Recognition of a FeoA-like domain by an antibody Fv

A tyrosine stands on a loop just beyond a histidine-bearing strand, offering a partner both an aromatic face and a hydroxyl. It belongs to the target, a ferrous iron transporter FeoA-like domain-containing protein from unclassified Chloroflexota. Every structure and effect described here is what a structure prediction model expects, and real binding may differ.

Target sequence: MQSLPVIPLADLKSGESATISALKAGRNINARLSTLGFTPGVMIYMTHNYGHGPIVVTVRDTRIALGRGEAQTILVTREKE

Starting Fv: VH: EVKLEESGGGLVQPGGSMKLSCAASGFDFSKQQMDWVRQSPEKGLEWVAEIYRFFGKLAIHYAESVKGRFTVSRDDSKSSVYLQMNSLRAEDTGIYYCSGDSFDYWGQGTLVTVSA VL: QVVLTQSPGIMSASPGEKVTITCSASSSVMAIYWFQQKPGTSPKLWIYSTSTLMSGVPARFRGSGSGTSYSLTISRMEAEDAATYYCQQNYLRPQTFGGGTKLEIK

Numbering is sequential along each chain. Antibody residues are marked heavy or light, and all others are the target's. The loop tyrosine, Tyr50, and nearby His48 meet CDR-H3 and the light chain. CDR-H1 and CDR-H2 cover Ser14 to Ala18 and Met43 to Tyr45, while CDR-L1 and CDR-L3 lie along Asp61 to Ala65. Each trial is compared with the reference, the best design so far, initially the starting Fv.

The first trial is heavy p.Tyr52Ser + p.Ser102Gln with light p.Tyr91Ala. Heavy Tyr52 rests on Tyr45, heavy Ser102 against His48, and light Tyr91 on Val56, Arg63 and Ala65. Set against the reference, the variant's predicted binding is far inferior, and it is discarded. The model cannot place it with confidence. Removing two aromatic rings is a plausible cause, but the mutations cannot be judged separately.

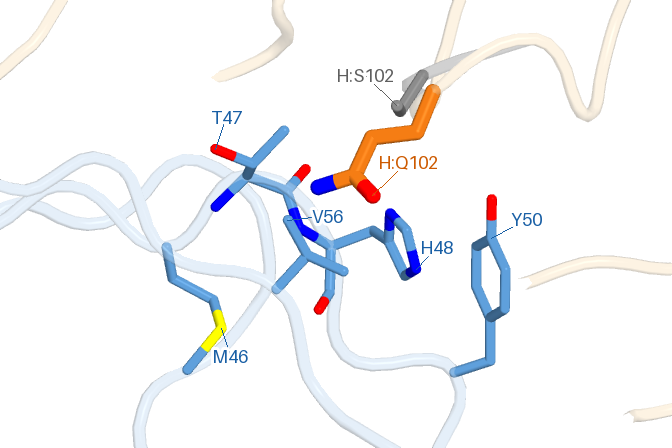
Heavy p.Ser102Gln is laid onto the earlier pose near target Thr47, His48 and Tyr50, with the old side chain gray, the new one orange and the target blue. Here and below, any dashes link polar atoms that lie close in one sampled model; some don't hold up in repeat predictions, and the text doesn't count them.

The next trial is heavy p.Ser102Met alone. Besides touching His48, this CDR-H3 serine makes a backbone hydrogen bond to Tyr50. The variant is predicted to outperform the reference and replaces it. Methionine keeps the bond and extends the packing to Thr47 and Arg63, while heavy Asp101 gains contacts with Ser14 and Tyr50. The long, flexible side chain probably fills space that serine leaves open and may help seat the loop.

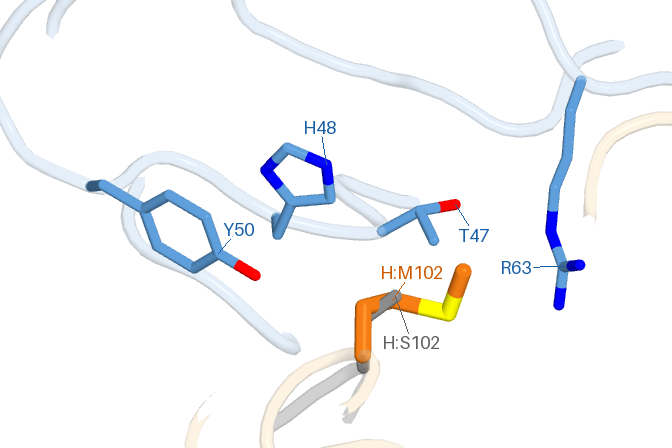
Heavy p.Ser102Met is shown with target Thr47, His48, Tyr50 and Arg63.

Heavy p.Lys31Arg is then combined with light p.Met30Asn + p.Tyr48Phe. Heavy Lys31 touches Gly15 and bonds through its backbone to Tyr45, and light Met30 lies on Ile64 and Ala65. Light Tyr48, a framework residue, packs on His48 and Tyr50 and bonds to the backbone of His52 and Pro54. With these mutations, predicted affinity is higher, and all three are carried forward. The arginine adds salt bridges to Glu79 and Glu81, the asparagine only grazes the target, and the phenylalanine lies along His48, Tyr50, His52 and Gly53. Charge pairing may contribute, though no mutation is isolated.

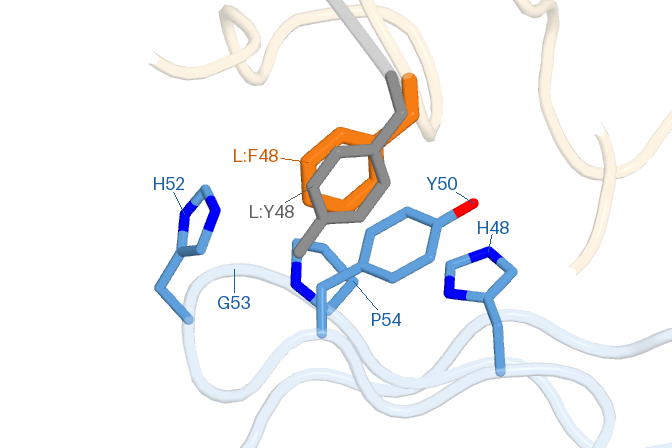
Light p.Tyr48Phe is shown with target His48, Tyr50 and His52 to Pro54.

Heavy p.Asp101Met replaces a CDR-H3 residue that hydrogen-bonds to Ser14 and meets Tyr50 through packing and a backbone bond. The model expects binding to hold, so the reference stays. Methionine preserves both Tyr50 contacts and loses the bond to Ser14, which appears dispensable here.

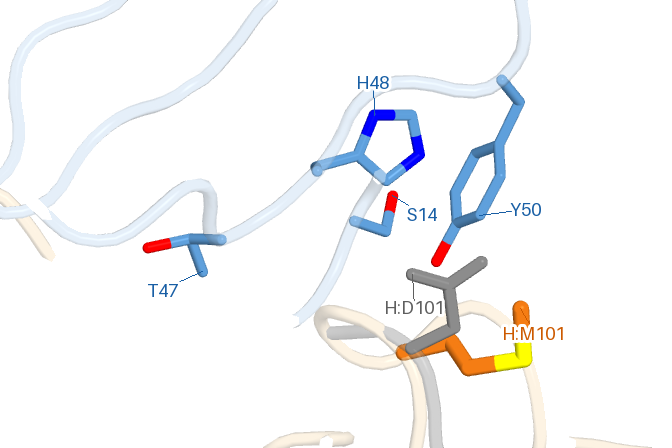
Heavy p.Asp101Met is shown with target Ser14, His48 and Tyr50.

In heavy p.Gln32Lys + p.Met102Ala with light p.Tyr91Thr, the outgoing glutamine touches Ser14, the methionine spans Thr47, His48 and Arg63, and the tyrosine now packs on Arg63 and Ile64. The set leaves predicted binding about as it was and is not adopted. Lysine still touches Ser14, alanine keeps to His48, and threonine retains only a backbone bond to Arg63. CDR-H3 shifts its backbone bonds from Tyr50 to His48, and heavy Asp104 gains a bond to Tyr50. This rearrangement may offset the lost packing, so the methionine's bulk is not always required.

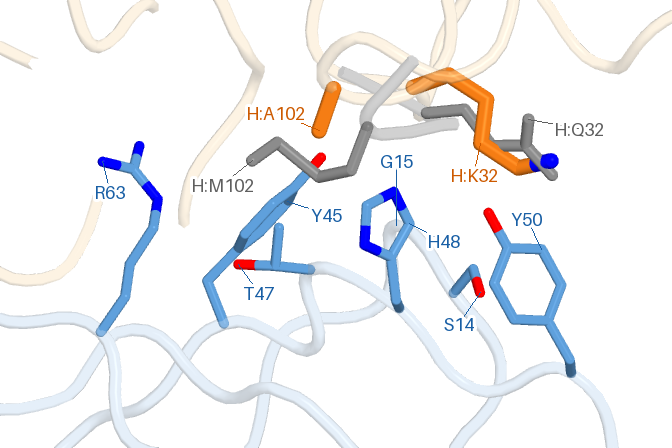
Heavy p.Met102Ala + p.Gln32Lys is shown with target Ser14, Thr47, His48, Tyr50 and Arg63.

Heavy p.Arg31Val exchanges the CDR-H1 residue that pairs with Glu79 and Glu81. The modelled interaction loses strength against the reference, and arginine stays. Valine keeps the contacts with Gly15 and Tyr45 but cannot form salt bridges. The pose shifts, and hydrogen bonds to Arg63, Ser14 and Tyr50 disappear elsewhere. A long, basic side chain seems to help position the antibody at this acidic edge.

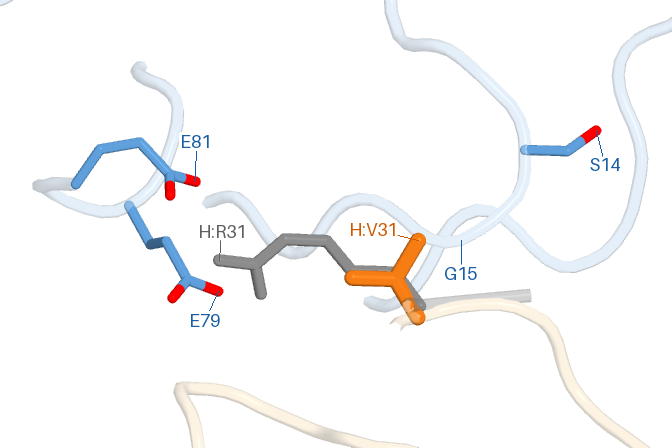
Heavy p.Arg31Val is shown with target Gly15, Glu79 and Glu81.

The following trial joins heavy p.Arg31Lys + p.Gln33Glu + p.Gly56Lys to light p.Phe48Tyr. Heavy Arg31 holds the two glutamates, heavy Gln33 bonds to Tyr45 and Arg63, heavy Gly56 skims Glu79, and light Phe48 lines the Tyr50 loop. Compared with the reference, the variant's computed binding proves far inferior, and nothing is kept. Heavy Glu33 gains a salt bridge to Arg63 and light Tyr48 recovers its bonds to the loop, but neither new lysine pairs with a glutamate. Heavy Glu50 already engages Arg63, so a second acid may be unwelcome, although the contacts do not account for so large a drop.

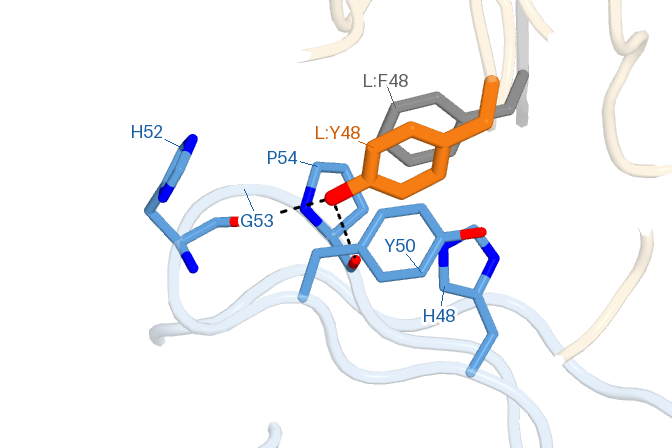
Light p.Phe48Tyr is shown beside target His48, Tyr50, His52 and Pro54.

Heavy p.Arg31Ile + p.Tyr52Leu + p.Arg53Glu alters the arginine paired with the glutamates, the tyrosine on Tyr45, and a CDR-H2 arginine at the fringe of Gly15, Ser17 and Tyr45. The variant is predicted to underperform the reference by a wide margin and is dropped. It adopts a different pose, in which the leucine brushes Val6 and the other two make no lasting contact. Losing an aromatic ring and two positive charges probably undoes the hold around Tyr45.

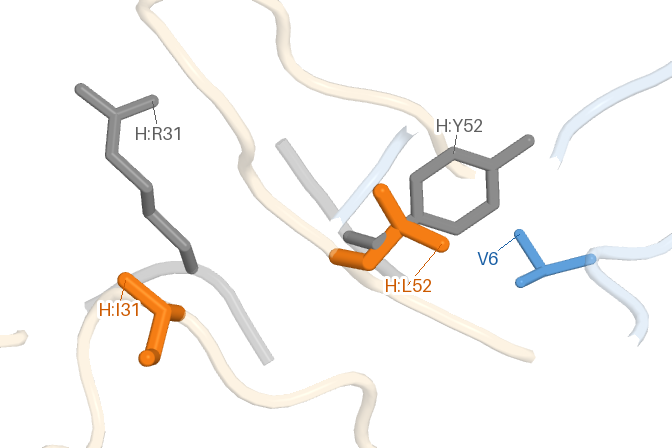
Heavy p.Arg31Ile + p.Tyr52Leu is shown with target Val6, the old binder laid onto the new pose.

Light p.Leu92Gln changes a CDR-L3 residue that scarcely reaches Thr62. With glutamine in place, expected affinity is essentially unchanged, and the reference stands. The new side chain makes no stable contact, as suits a peripheral position. Heavy Arg31 also loses its bridge to Glu81 at no evident cost.

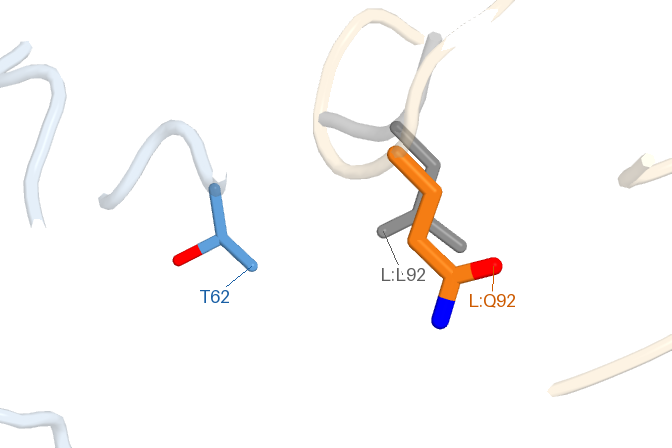
Light p.Leu92Gln is shown with target Thr62.

Next comes heavy p.Gln32Tyr + p.Asp101Tyr with light p.Ala31Asp + p.Thr52Trp. Heavy Gln32 touches Ser14, and heavy Asp101 links Ser14 and Tyr50. Light Ala31 has no regular partner, and light Thr52, in CDR-L2, only skirts His52 to Pro54. The model expects binding to rise, and this variant becomes the reference. Heavy Tyr101 packs on Ser14, His48 and Tyr50 and hydrogen-bonds to Ser14, His48 and the backbone of Asn49. Light Trp52 covers His52, Gly53 and Pro54, heavy Tyr32 stays on Ser14, light Asp31 reaches Ala65, and heavy Asp104 bonds to Tyr50. Broad rings on both sides of the Tyr50 loop plausibly bury more surface, though the four mutations share the credit.

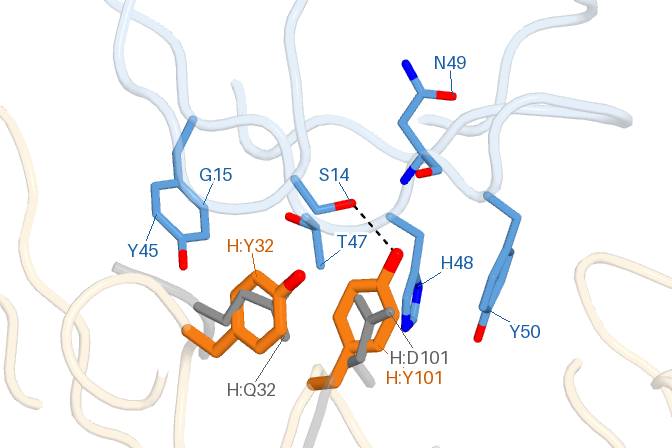
Heavy p.Asp101Tyr + p.Gln32Tyr is shown with target Ser14, His48, Asn49 and Tyr50.

Heavy p.Tyr101Met + p.Phe103Leu with light p.Tyr91Thr replaces the tyrosine bridging Ser14 and the loop, a phenylalanine without firm target contact, and the tyrosine now on Thr62 and Ile64. The effect is to reduce predicted binding, and the set is rejected. The methionine and threonine keep only backbone bonds, to His48 and Arg63 respectively, and the leucine remains out of contact. Methionine matched aspartate earlier but probably cannot reproduce the tyrosine's contacts; the other two mutations may also contribute.

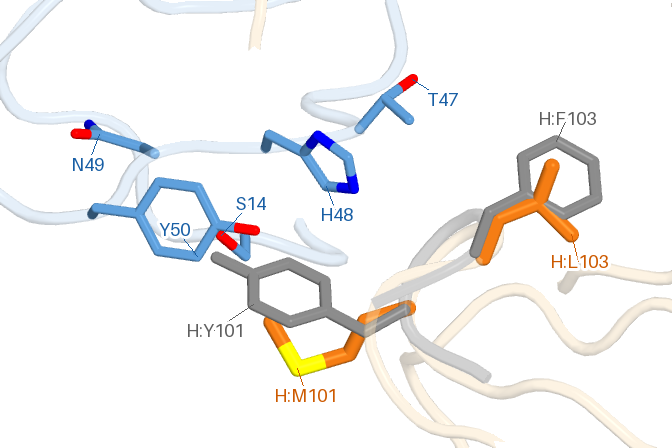
Heavy p.Tyr101Met + p.Phe103Leu is shown with target Ser14, His48, Asn49 and Tyr50.

Heavy p.Asp104Ala is tried with light p.Trp52Thr + p.Leu92Ser. The aspartate bonds to and packs on Tyr50, the tryptophan covers His52 to Pro54, and the leucine lies near Thr62. The predicted interaction is weaker than that of the reference, which remains. Alanine and threonine hardly reach the loop, and serine has no steady partner. Since light position 92 tolerated glutamine, the lost loop contacts are the likelier cause.

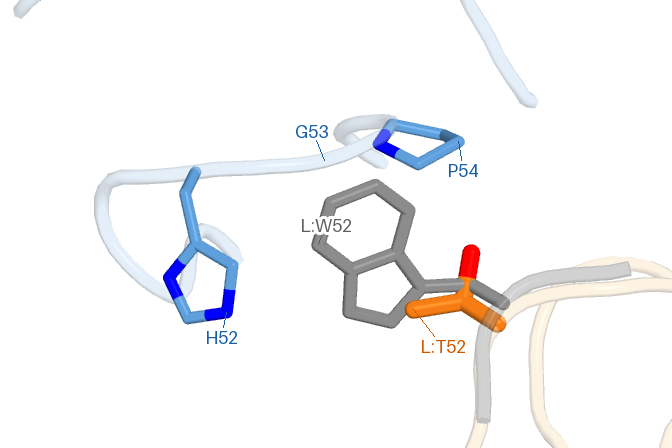
Light p.Trp52Thr is shown with target His52, Gly53 and Pro54.

Heavy p.Gln33Leu concerns the CDR-H1 residue that hydrogen-bonds to Arg63 and, through its backbone, to Tyr45. Beside the reference, the variant's modelled binding is indistinguishable, and glutamine is retained. Leucine keeps the backbone bond, which needs no particular side chain. The bond to Arg63 and two CDR-H3 backbone bonds to His48 vanish, perhaps offset by heavy Met102 reaching Val56.

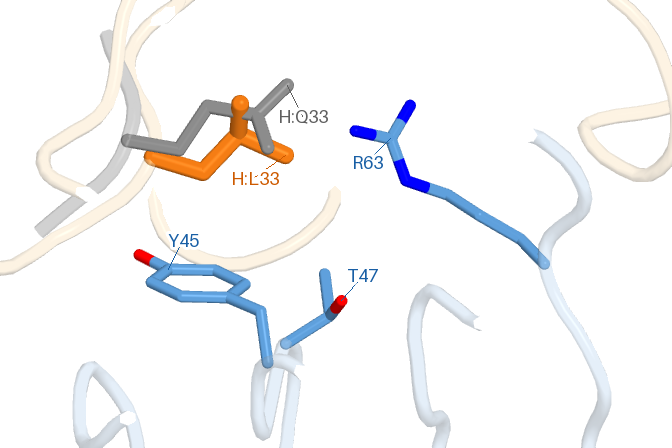
Heavy p.Gln33Leu is shown with target Tyr45, Thr47 and Arg63.

Another trial pairs heavy p.Asp104Gly with light p.Asn30Asp + p.Phe48Arg + p.Tyr91Arg. Heavy Asp104 holds Tyr50, light Asn30 now engages Ile64 and Ala65, light Phe48 packs on His48, Tyr50, Pro54 and Val56, and light Tyr91 lies on Thr62 and Ile64. The variant is expected to underperform the reference and is set aside. Glycine all but releases Tyr50, and the new aspartate loses contact. Light Arg48 gives up Pro54 and Val56, while light Arg91 lies against Arg63. Lost nonpolar packing and adjacent positive charges are both possible causes.

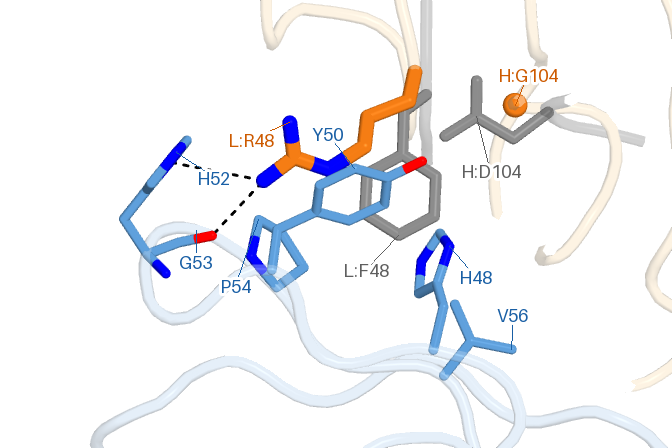
Light p.Phe48Arg and heavy p.Asp104Gly are shown with target His48, Tyr50, Pro54 and Val56.

Heavy p.Arg31Lys with light p.Asn30Met + p.Phe48Tyr + p.Arg93Ser restores three starting residues and shortens a CDR-L3 arginine that pairs with Asp61 close to Arg63. In this reference heavy Arg31 bonds only to Tyr45, light Asn30 meets Ile64 and Ala65, and light Phe48 lines the loop. With this set, computed affinity is lower, and the reference is kept. The lysine bridges to Glu81 and the tyrosine bonds to the backbone of Pro54, but the methionine loses the bond to Ala65 and the serine barely reaches Asp61. The broken Asp61 salt bridge is one candidate explanation.

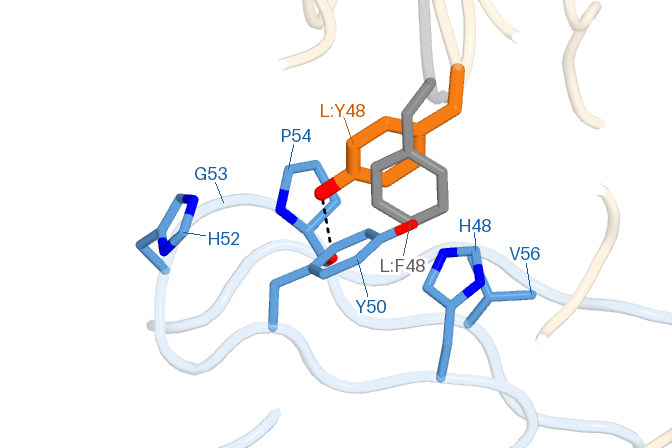
Light p.Phe48Tyr is shown with target His48, Tyr50, Pro54 and Val56.

Heavy p.Gln33Leu + p.Asp104Ala with light p.Arg93His replaces partners of Arg63, Tyr50 and Asp61, respectively. The model expects binding to fall, and the mutations are not taken up. Leucine packs on Tyr45, but alanine and histidine make only glancing contact. Because the leucine alone was neutral, the loss probably comes from releasing Tyr50, Asp61 or both.

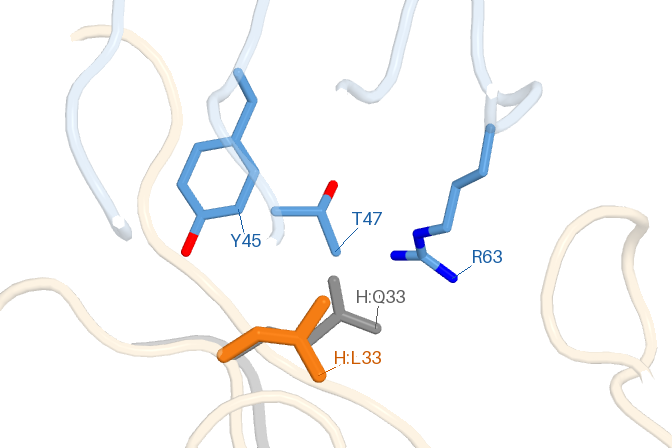
Heavy p.Gln33Leu is shown beside target Tyr45, Thr47 and Arg63.

The best design is therefore the reference from the tenth trial, with a confidently modelled interface and far better predicted binding than the starting Fv. It carries heavy p.Lys31Arg + p.Gln32Tyr + p.Asp101Tyr + p.Ser102Met and light p.Met30Asn + p.Ala31Asp + p.Tyr48Phe + p.Thr52Trp.

Final Fv: VH: EVKLEESGGGLVQPGGSMKLSCAASGFDFSRYQMDWVRQSPEKGLEWVAEIYRFFGKLAIHYAESVKGRFTVSRDDSKSSVYLQMNSLRAEDTGIYYCSGYMFDYWGQGTLVTVSA VL: QVVLTQSPGIMSASPGEKVTITCSASSSVNDIYWFQQKPGTSPKLWIFSTSWLMSGVPARFRGSGSGTSYSLTISRMEAEDAATYYCQQNYLRPQTFGGGTKLEIK

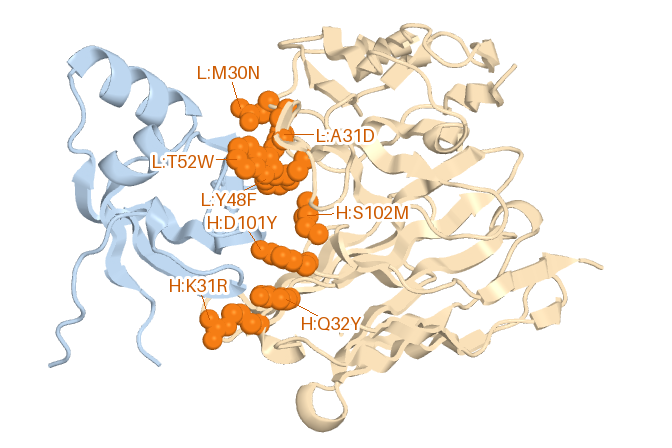
The final complex is shown with the target pale blue, the antibody pale orange and side chains that differ from the start as orange spheres.

The predictions favor a binder that encloses His48 and the Tyr50 loop, with aromatic side chains at heavy 101 and light 48 and 52, methionine rather than serine at heavy 102, and aspartate at heavy 104 to bond with Tyr50. Around Tyr45 they favor keeping heavy Tyr52, alongside the untested heavy Phe54 and Phe55, and arginine at heavy 31, although its salt bridges are absent from the final model. Along Asp61 to Ala65, the preferred design places light Arg93 at Asp61, heavy Glu50 at Arg63 and light Tyr91 on Thr62 and Ile64. Light 92 accepts glutamine, and heavy 33 accepts leucine.

The predictions disfavor aliphatic residues at heavy 31, loss of the ring at heavy 52, very small residues at heavy 104, replacement of light Arg93, and new charges beside Arg63. Most of these warnings rest on combined mutations, so they are firmer about regions of the interface than about single residues.